Substitutions in a minibinder against a polyhydroxyalkanoic acid system protein

The target is a polyhydroxyalkanoic acid system protein from Acidobacteriota.

Target sequence: MRGATGTGPVVGLRRMSTLTIEVPTIKGMDDLRETLDAALHEEFPGGMLKWRWEGDVIELWGPGAKGRILREEGQLVGRADLGPPASLMRPVIEKKMTRVLQKVAV

Starting binder sequence: NKKKKKLKKKFKKKYTKFEKDFKKLVKNKDKLSVEEVKAAEKEFTDRKKELMKLLEEIDDPEDEELQAALFHLFLLKDFFEILIEEAERNEQ

Co-folded model of the target and the binder:
Amino acid sequence: MRGATGTGPVVGLRRMSTLTIEVPTIKGMDDLRETLDAALHEEFPGGMLKWRWEGDVIELWGPGAKGRILREEGQLVGRADLGPPASLMRPVIEKKMTRVLQKVAV
Amino acid sequence: NKKKKKLKKKFKKKYTKFEKDFKKLVKNKDKLSVEEVKAAEKEFTDRKKELMKLLEEIDDPEDEELQAALFHLFLLKDFFEILIEEAERNEQ
């Protein structure tokens, strides 16, 4: 009956792919800021992926992609929701973001 | 303007077909031999060159649909590197 009250599960719900990458680090975000910017520019040149620092969090976005990078419990964490066309390229995006986070965490 | 609009229509038509073919490739990727993946890489790379030329002619960095296409095309080489590695592993 819950679907009959005008709000049921949405038929044909758009599939979003969730990506989470966790890399250990003892560094704080203040120590990582400049190297994170450089690593992101290296992996995603040409302005196709955009990001903005919001305090100690990087908000990131691109076509079909929204995400953030932040520090949690001794880790550098990247989280993203991917829709088309980014979701079609998930293996590439995961590989590139993993390289970014690993490079700066050392 | 009218020339830019005509170019965008041409681009969208070619890109829509490119995207449809790419989705089919992704769906069937686990069934492809190394040679088939490399052939697909060549085909999609040649089509990317045509699409990139149109994007340069249009030169509209604020058009979200064109930027989405550019993002996909930019990642294409890295995508096929991964796909070739996977196909090589499957043929062992």

Every structure and effect described here comes from computational prediction, and none has been confirmed by experiment.

The first mutant carries E35K, which reverses a charge in the binder's second helix, where Glu35 makes no lasting contact with the target. Predicted affinity is essentially unchanged. The lysine does not engage the target either, so the charge here probably matters little to the interface. The starting design remains the parent, the best design so far and the one on which the next mutant is built.

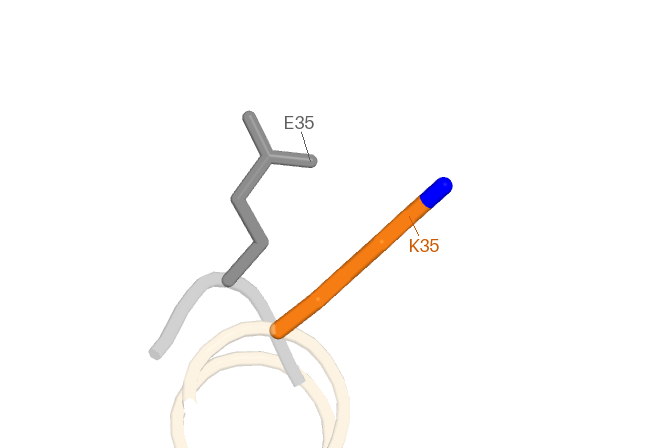
E35K, with the old side chain in gray and the new one in orange; target residues, blue in these close-ups, are too distant to appear here. The close-ups each come from a single predicted structure, whose polar contacts are dashed; a bond that most other predictions lack is treated as absent in the text.

The next mutant combines L75A and F79M in the binder's third helix. Leu75 lies against the target's Met89, Val92, Ile93 and Lys96, and Phe79, one turn along, shares Met89 and Val92. Predicted affinity is far lower, and the binder can no longer be placed on the target with confidence. Alanine removes most of a hydrophobic side chain, while methionine replaces a rigid ring with a flexible chain. Either could undermine the packing on this greasy stretch of target helix, and the pair cannot tell us which matters more.

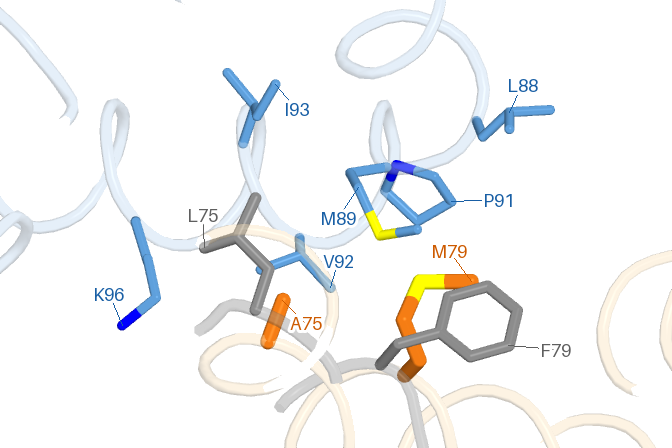
L75A and F79M, with target residues Leu88, Met89, Pro91, Val92, Ile93 and Lys96.

D78E lengthens an acidic side chain in the third helix by one carbon. In the parent, Asp78 touches the target's Val92 and forms a salt bridge with its Lys96. This mutant has higher predicted affinity and becomes the parent. Glu78 keeps Val92 and now pairs with both Lys96 and Arg99, so the extra reach likely lets one carboxylate serve both positive groups. Nearby contacts shift too: the binder's Phe71 gains the target's Phe44 but loses Ala86, its Phe74 picks up Lys96, and its Ala68 lets go of Pro85.

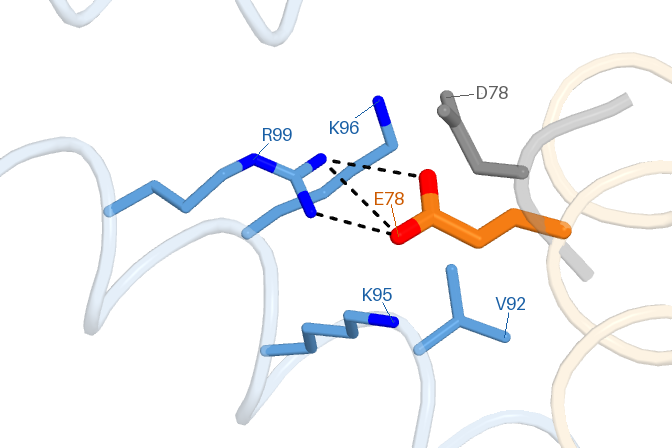
D78E beside the target's Val92, Lys95, Lys96 and Arg99.

E19D and E78V are tried together. Glu19, in the binder's first helix, only grazes the target's Pro85 and Leu88, while Glu78 holds the salt bridges just described. Predicted affinity falls sharply, and no reliable binding pose emerges. Valine cannot pair with lysine or arginine, and its branching next to the backbone suits a helix poorly. That makes E78V the likelier cause, although this mutant does not separate it from E19D.

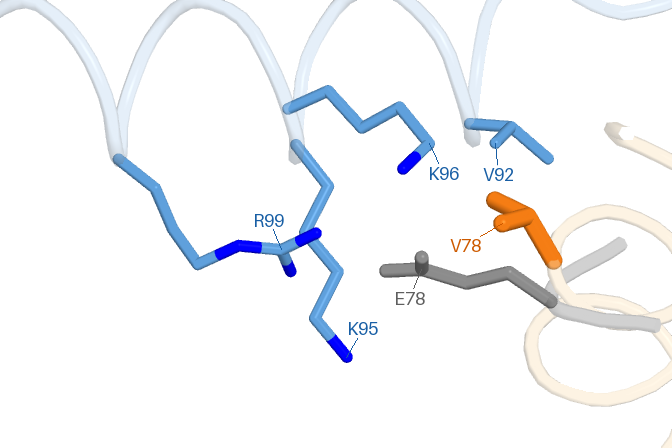
E78V, with the mutant laid onto the parent's pose, near the target's Val92, Lys95, Lys96 and Arg99.

F79L exchanges one hydrophobic residue for another, taking away the binder's ring that rests on the target's Met89 and Val92. The result is a much lower predicted affinity. Leu79 still reaches both residues and adds Pro91, so the contacts alone do not explain the loss. The broad, flat ring may fill this space in a way that a smaller aliphatic group cannot. Touching the same residues does not guarantee an equally good fit.

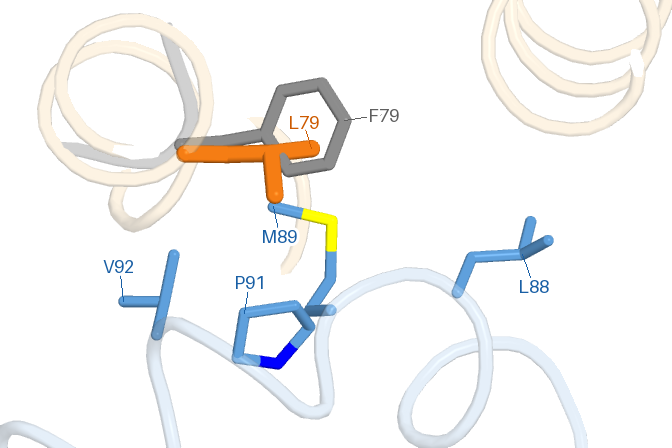
F79L against the target's Leu88, Met89, Pro91 and Val92.

The following mutant pairs F71Q with I82L, at opposite ends of the third helix's binding face. Phe71 sits among the target's loop residues Phe44, Met48 and Pro63, and Ile82 meets its helical residues Pro91, Val92 and Lys95. Predicted affinity is far lower, with no dependable placement of the binder. Putting a polar amide where a ring sat among nonpolar groups is the more drastic change and plausibly the costlier one, but the altered branching at position 82 may contribute. Glu78 remains the only substitution carried forward.

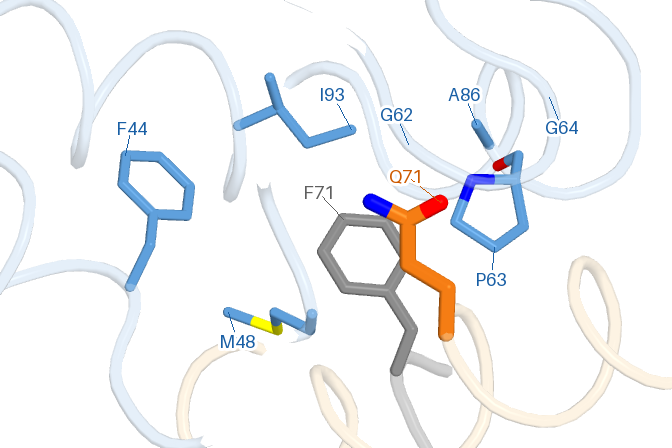
F71Q among target residues including Phe44, Met48, Pro63, Ala86 and Ile93.

F74Y adds a hydroxyl to the binder's ring that contacts the target's Pro45, Met48 and Lys96, and the accompanying I82V trims a carbon from the side chain on Pro91, Val92 and Lys95. Together they lower predicted affinity by a wide margin. Tyr74 has no persistent contact, and Val82 only brushes its former partners. The loosening spreads, as the binder's Phe71, Leu75 and Phe79 lose the target's Phe44, Ile93 and Val92, respectively. The hydroxyl may be hard to accommodate, the valine may be too short, or both. Even chemically conservative substitutions can unsettle a whole face.

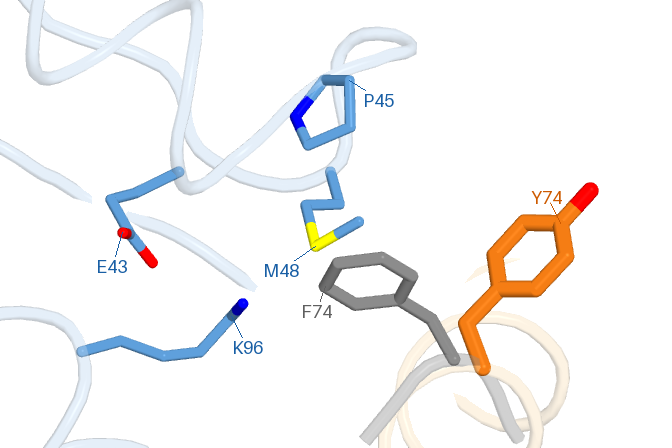
F74Y with the target's Glu43, Pro45, Met48 and Lys96.

E78I, made alone, puts a branched hydrocarbon in place of the binder's glutamate that touches Val92 and pairs with Lys96 and Arg99 on the target. Predicted affinity drops steeply, and the model finds no convincing pose. Isoleucine might seem a good neighbor for Val92, but it offers nothing to the positive charges, which probably matter more. This also suggests that the similar valine could have been enough to account for the earlier E19D and E78V result.

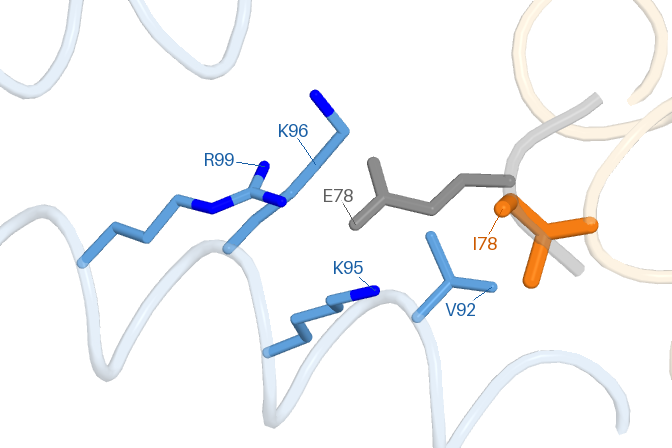
E78I near the target's Val92, Lys95, Lys96 and Arg99.

A68L enlarges a small residue early in the binder's third helix, where Ala68 touches Pro63 in a target loop. Predicted affinity is much lower than the parent's. Leu68 keeps Pro63 and also reaches Pro85, so lost contact at this position is not the explanation. One possibility is that the gap between these rigid prolines has room only for a small group, and that leucine keeps the helix from seating properly.

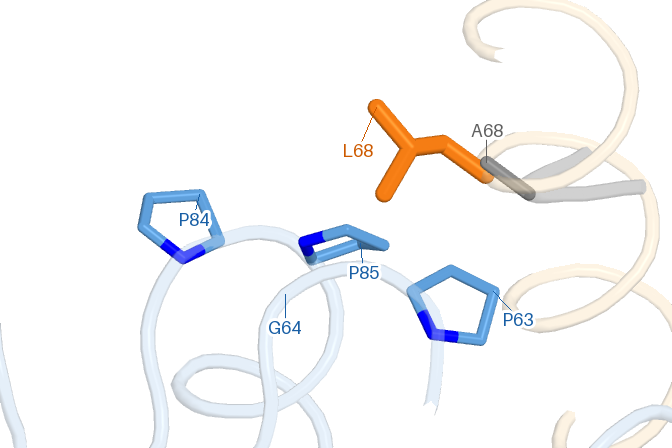
A68L with the target's Pro63, Gly64, Pro84 and Pro85.

The next mutant carries K3L and H72Q. Lys3, near the start of the binder's first helix, has no regular contact with the target, and His72, in the third helix, leans on the target's Met89. Here predicted affinity is higher, and both substitutions join Glu78 in the new parent. Leu3 stays clear of the interface, whereas Gln72 keeps Met89 and adds Pro85. A flexible, helix-friendly glutamine may follow this surface better than a histidine ring does. Its location makes it the more plausible contributor, though neither substitution is tested alone.

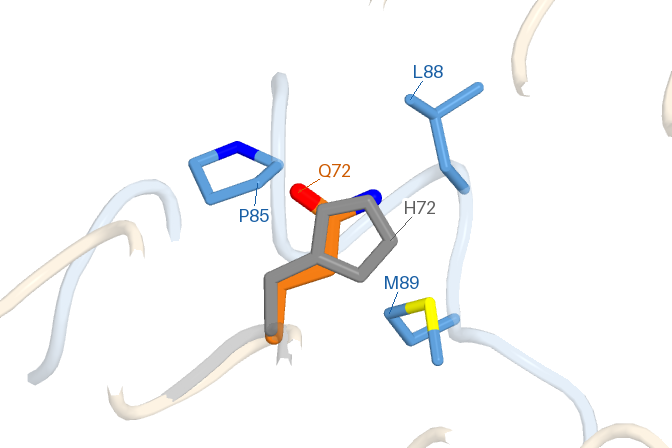
H72Q beside the target's Pro85, Leu88 and Met89.

E78M offers a long, unbranched, uncharged side chain where the binder's Glu78 meets the target's Val92, Lys96 and Arg99. This brings a large fall in predicted affinity. The binder adopts a different pose, in which Met78 lies against the target's Met48. Methionine has reach and sits comfortably in helices, so branching is unlikely to be the whole problem with valine and isoleucine. All three lack the negative charge, which appears to help fix the binder's position on the target.

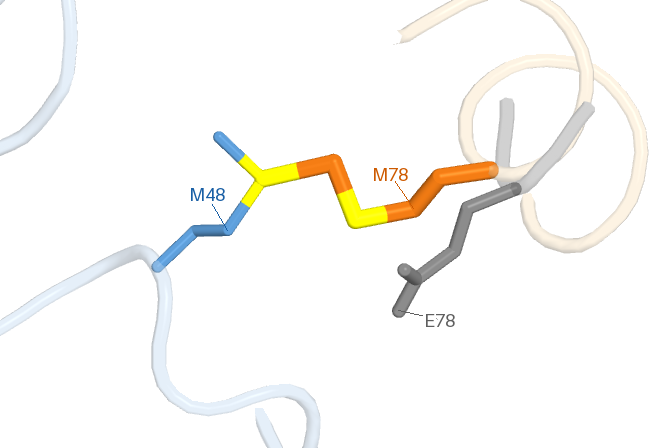
E78M and the target's Met48, with the parent binder laid onto the new pose.

L70N and L75M both alter the binder's third helix. Leu70 touched the target's Met48 in the starting design but has no consistent contact in the present parent, while Leu75 lies on Met89, Val92, Ile93 and Lys96. Predicted affinity comes out higher, and this mutant takes over as the parent with both substitutions. Asn70 makes glancing contact with Met48, and Met75 keeps Met89, Val92 and Ile93 while giving up Lys96. The contacts offer no clear explanation. Methionine, which retains the bulk that alanine lacked, may mold itself better to the hydrophobic patch, or asparagine may better suit an exposed rim position.

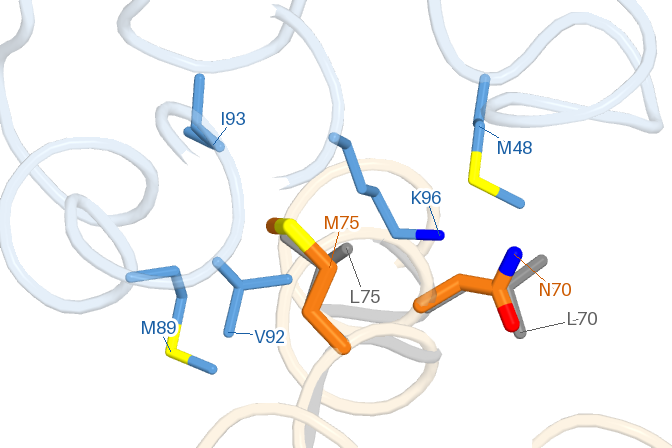
L75M and L70N, with the target's Met48, Met89, Val92, Ile93 and Lys96.

F22L and K23G change neighbors in the binder's first helix. Phe22 covers the target's Leu88 and Met89, and Lys23 also rests against Leu88. The mutant's predicted affinity is lower. Leu22 retains just a light touch on Met89, Gly23 has no lasting contact, and the binder's Phe71 loses the target's Ile93. Shrinking both side chains probably uncovers Leu88, and glycine may also weaken the helix, though the share of each substitution is unknown.

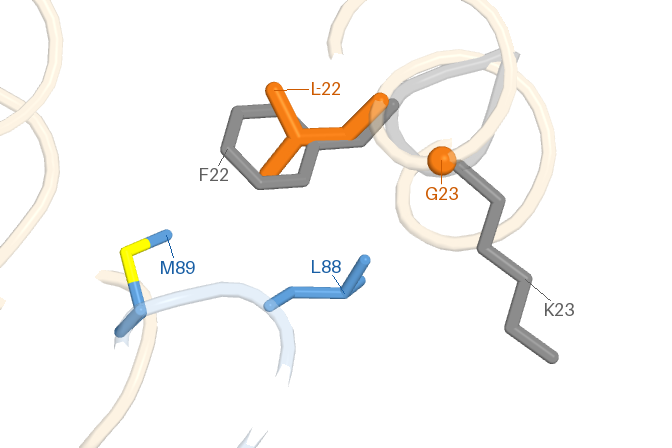
F22L and K23G opposite the target's Leu88 and Met89.

E19L and F71E remove an acid from one binder position and introduce one at another. Glu19 skims the target's Pro85 and Leu88, while Phe71 in this parent is surrounded by Phe44, Met48, Pro63, Ala86 and Ile93. Predicted affinity is far lower. Leu19 only skims Leu88, and Glu71 keeps Met48 alone. The binder's Phe74 comes away from Pro45 and Met48, and its Ala68 from Pro85. New contacts, from the binder's Gln67 to Met48 and its Phe79 to Pro91, evidently do not compensate. A charge in a nonpolar pocket is the likely cause, in keeping with the mutant that had glutamine here, although both include a second substitution.

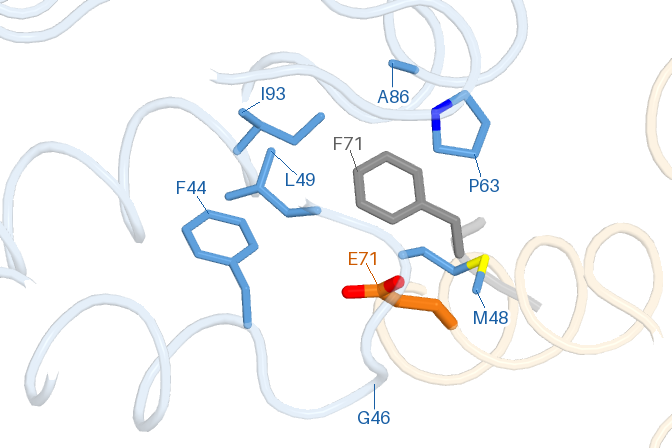
F71E among target residues including Phe44, Met48, Pro63, Ala86 and Ile93.

F79V places a short, branched side chain where the binder's Phe79 contacts the target's Met89 and Val92. Predicted affinity is much lower, and the pose becomes uncertain. Valine is smaller still than the leucine tried here and less favorable in a helix. Taken with leucine, and more tentatively with the methionine tried alongside L75A, it suggests that this site needs the size and shape of the ring as well as its hydrophobicity.

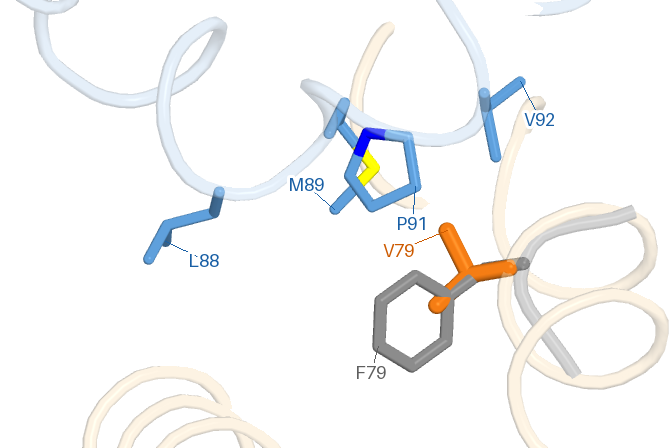
F79V facing the target's Leu88, Met89, Pro91 and Val92.

Another mutant joins F22N to I82L. The binder's Phe22 lies over the target's Leu88 and Met89, and its Ile82 over Pro91, Val92 and Lys95. The pair gives lower predicted affinity, so the parent stays. Asn22 makes only faint contact with the ring's former partners, Leu82 keeps all those of isoleucine, and the binder's Phe79 loses Val92. As in the F22L mutant, a smaller residue seems to cover Leu88 and Met89 less well, though I82L may share the cost. Since a pose survives here with Leu82, F71Q looks more responsible for its loss in the earlier pairing.

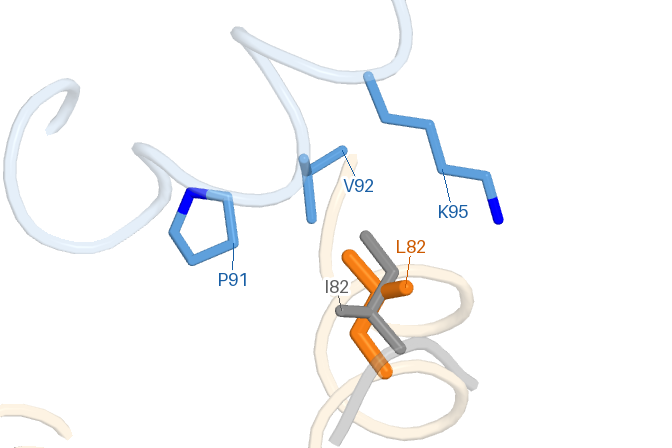
I82L against the target's Pro91, Val92 and Lys95.

E19V and E86D alter two peripheral acids of the binder. Glu19 lightly touches the target's Pro85 and Leu88, and Glu86, late in the third helix, has no stable contact. Predicted affinity stays about level, and the parent is retained. Val19 just brushes Leu88, and Asp86 remains off the target. Both positions appear tolerant, which supports attributing the large losses in the other position 19 mutants mainly to E78V and F71E.

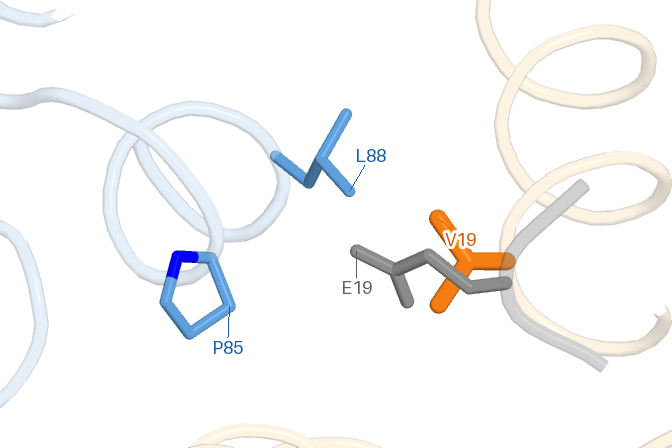
E19V near the target's Pro85 and Leu88.

The best design overall is therefore the parent carrying K3L, L70N, H72Q, L75M and D78E. Its interface is modelled with confidence, and its predicted affinity is far higher than that of the starting design.

Final binder sequence: NKLKKKLKKKFKKKYTKFEKDFKKLVKNKDKLSVEEVKAAEKEFTDRKKELMKLLEEIDDPEDEELQAANFQLFMLKEFFEILIEEAERNEQ

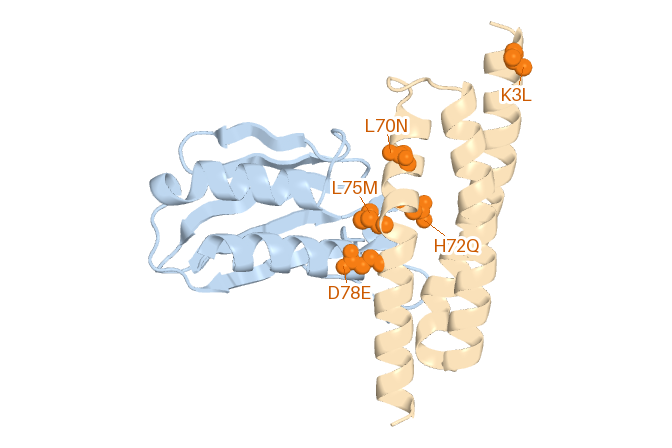
The final complex, with the target in pale blue, the binder in pale orange and the side chains that differ from the start as orange spheres.

For this target, the predictions favor a binder helix with a mostly hydrophobic face and one well-placed acid. The clearest preferences, seen in single substitutions, are for glutamate at binder position 78 to reach the target's Lys96 and Arg99, phenylalanine at 79 on Met89 and Val92, and a small residue at 68 beside Pro63 and Pro85.

Evidence from paired substitutions favors keeping the binder's Phe71 in the pocket around the target's Phe44, Met48, Pro63 and Ile93, Phe74 on Pro45 and Met48, and Ile82 on Pro91, Val92 and Lys95. It also supports a sizable hydrophobic residue such as methionine at 75 over Met89, Val92 and Ile93, glutamine at 72 beside Pro85 and Met89, and Phe22 and Lys23 from the first helix to cover Leu88. Binder positions 19, 35 and 86 appear to leave some freedom. The predictions argue against losing the charge at 78, adding bulk at 68, placing polar or charged groups at 71, and replacing the interface phenylalanines, even with residues that look similar.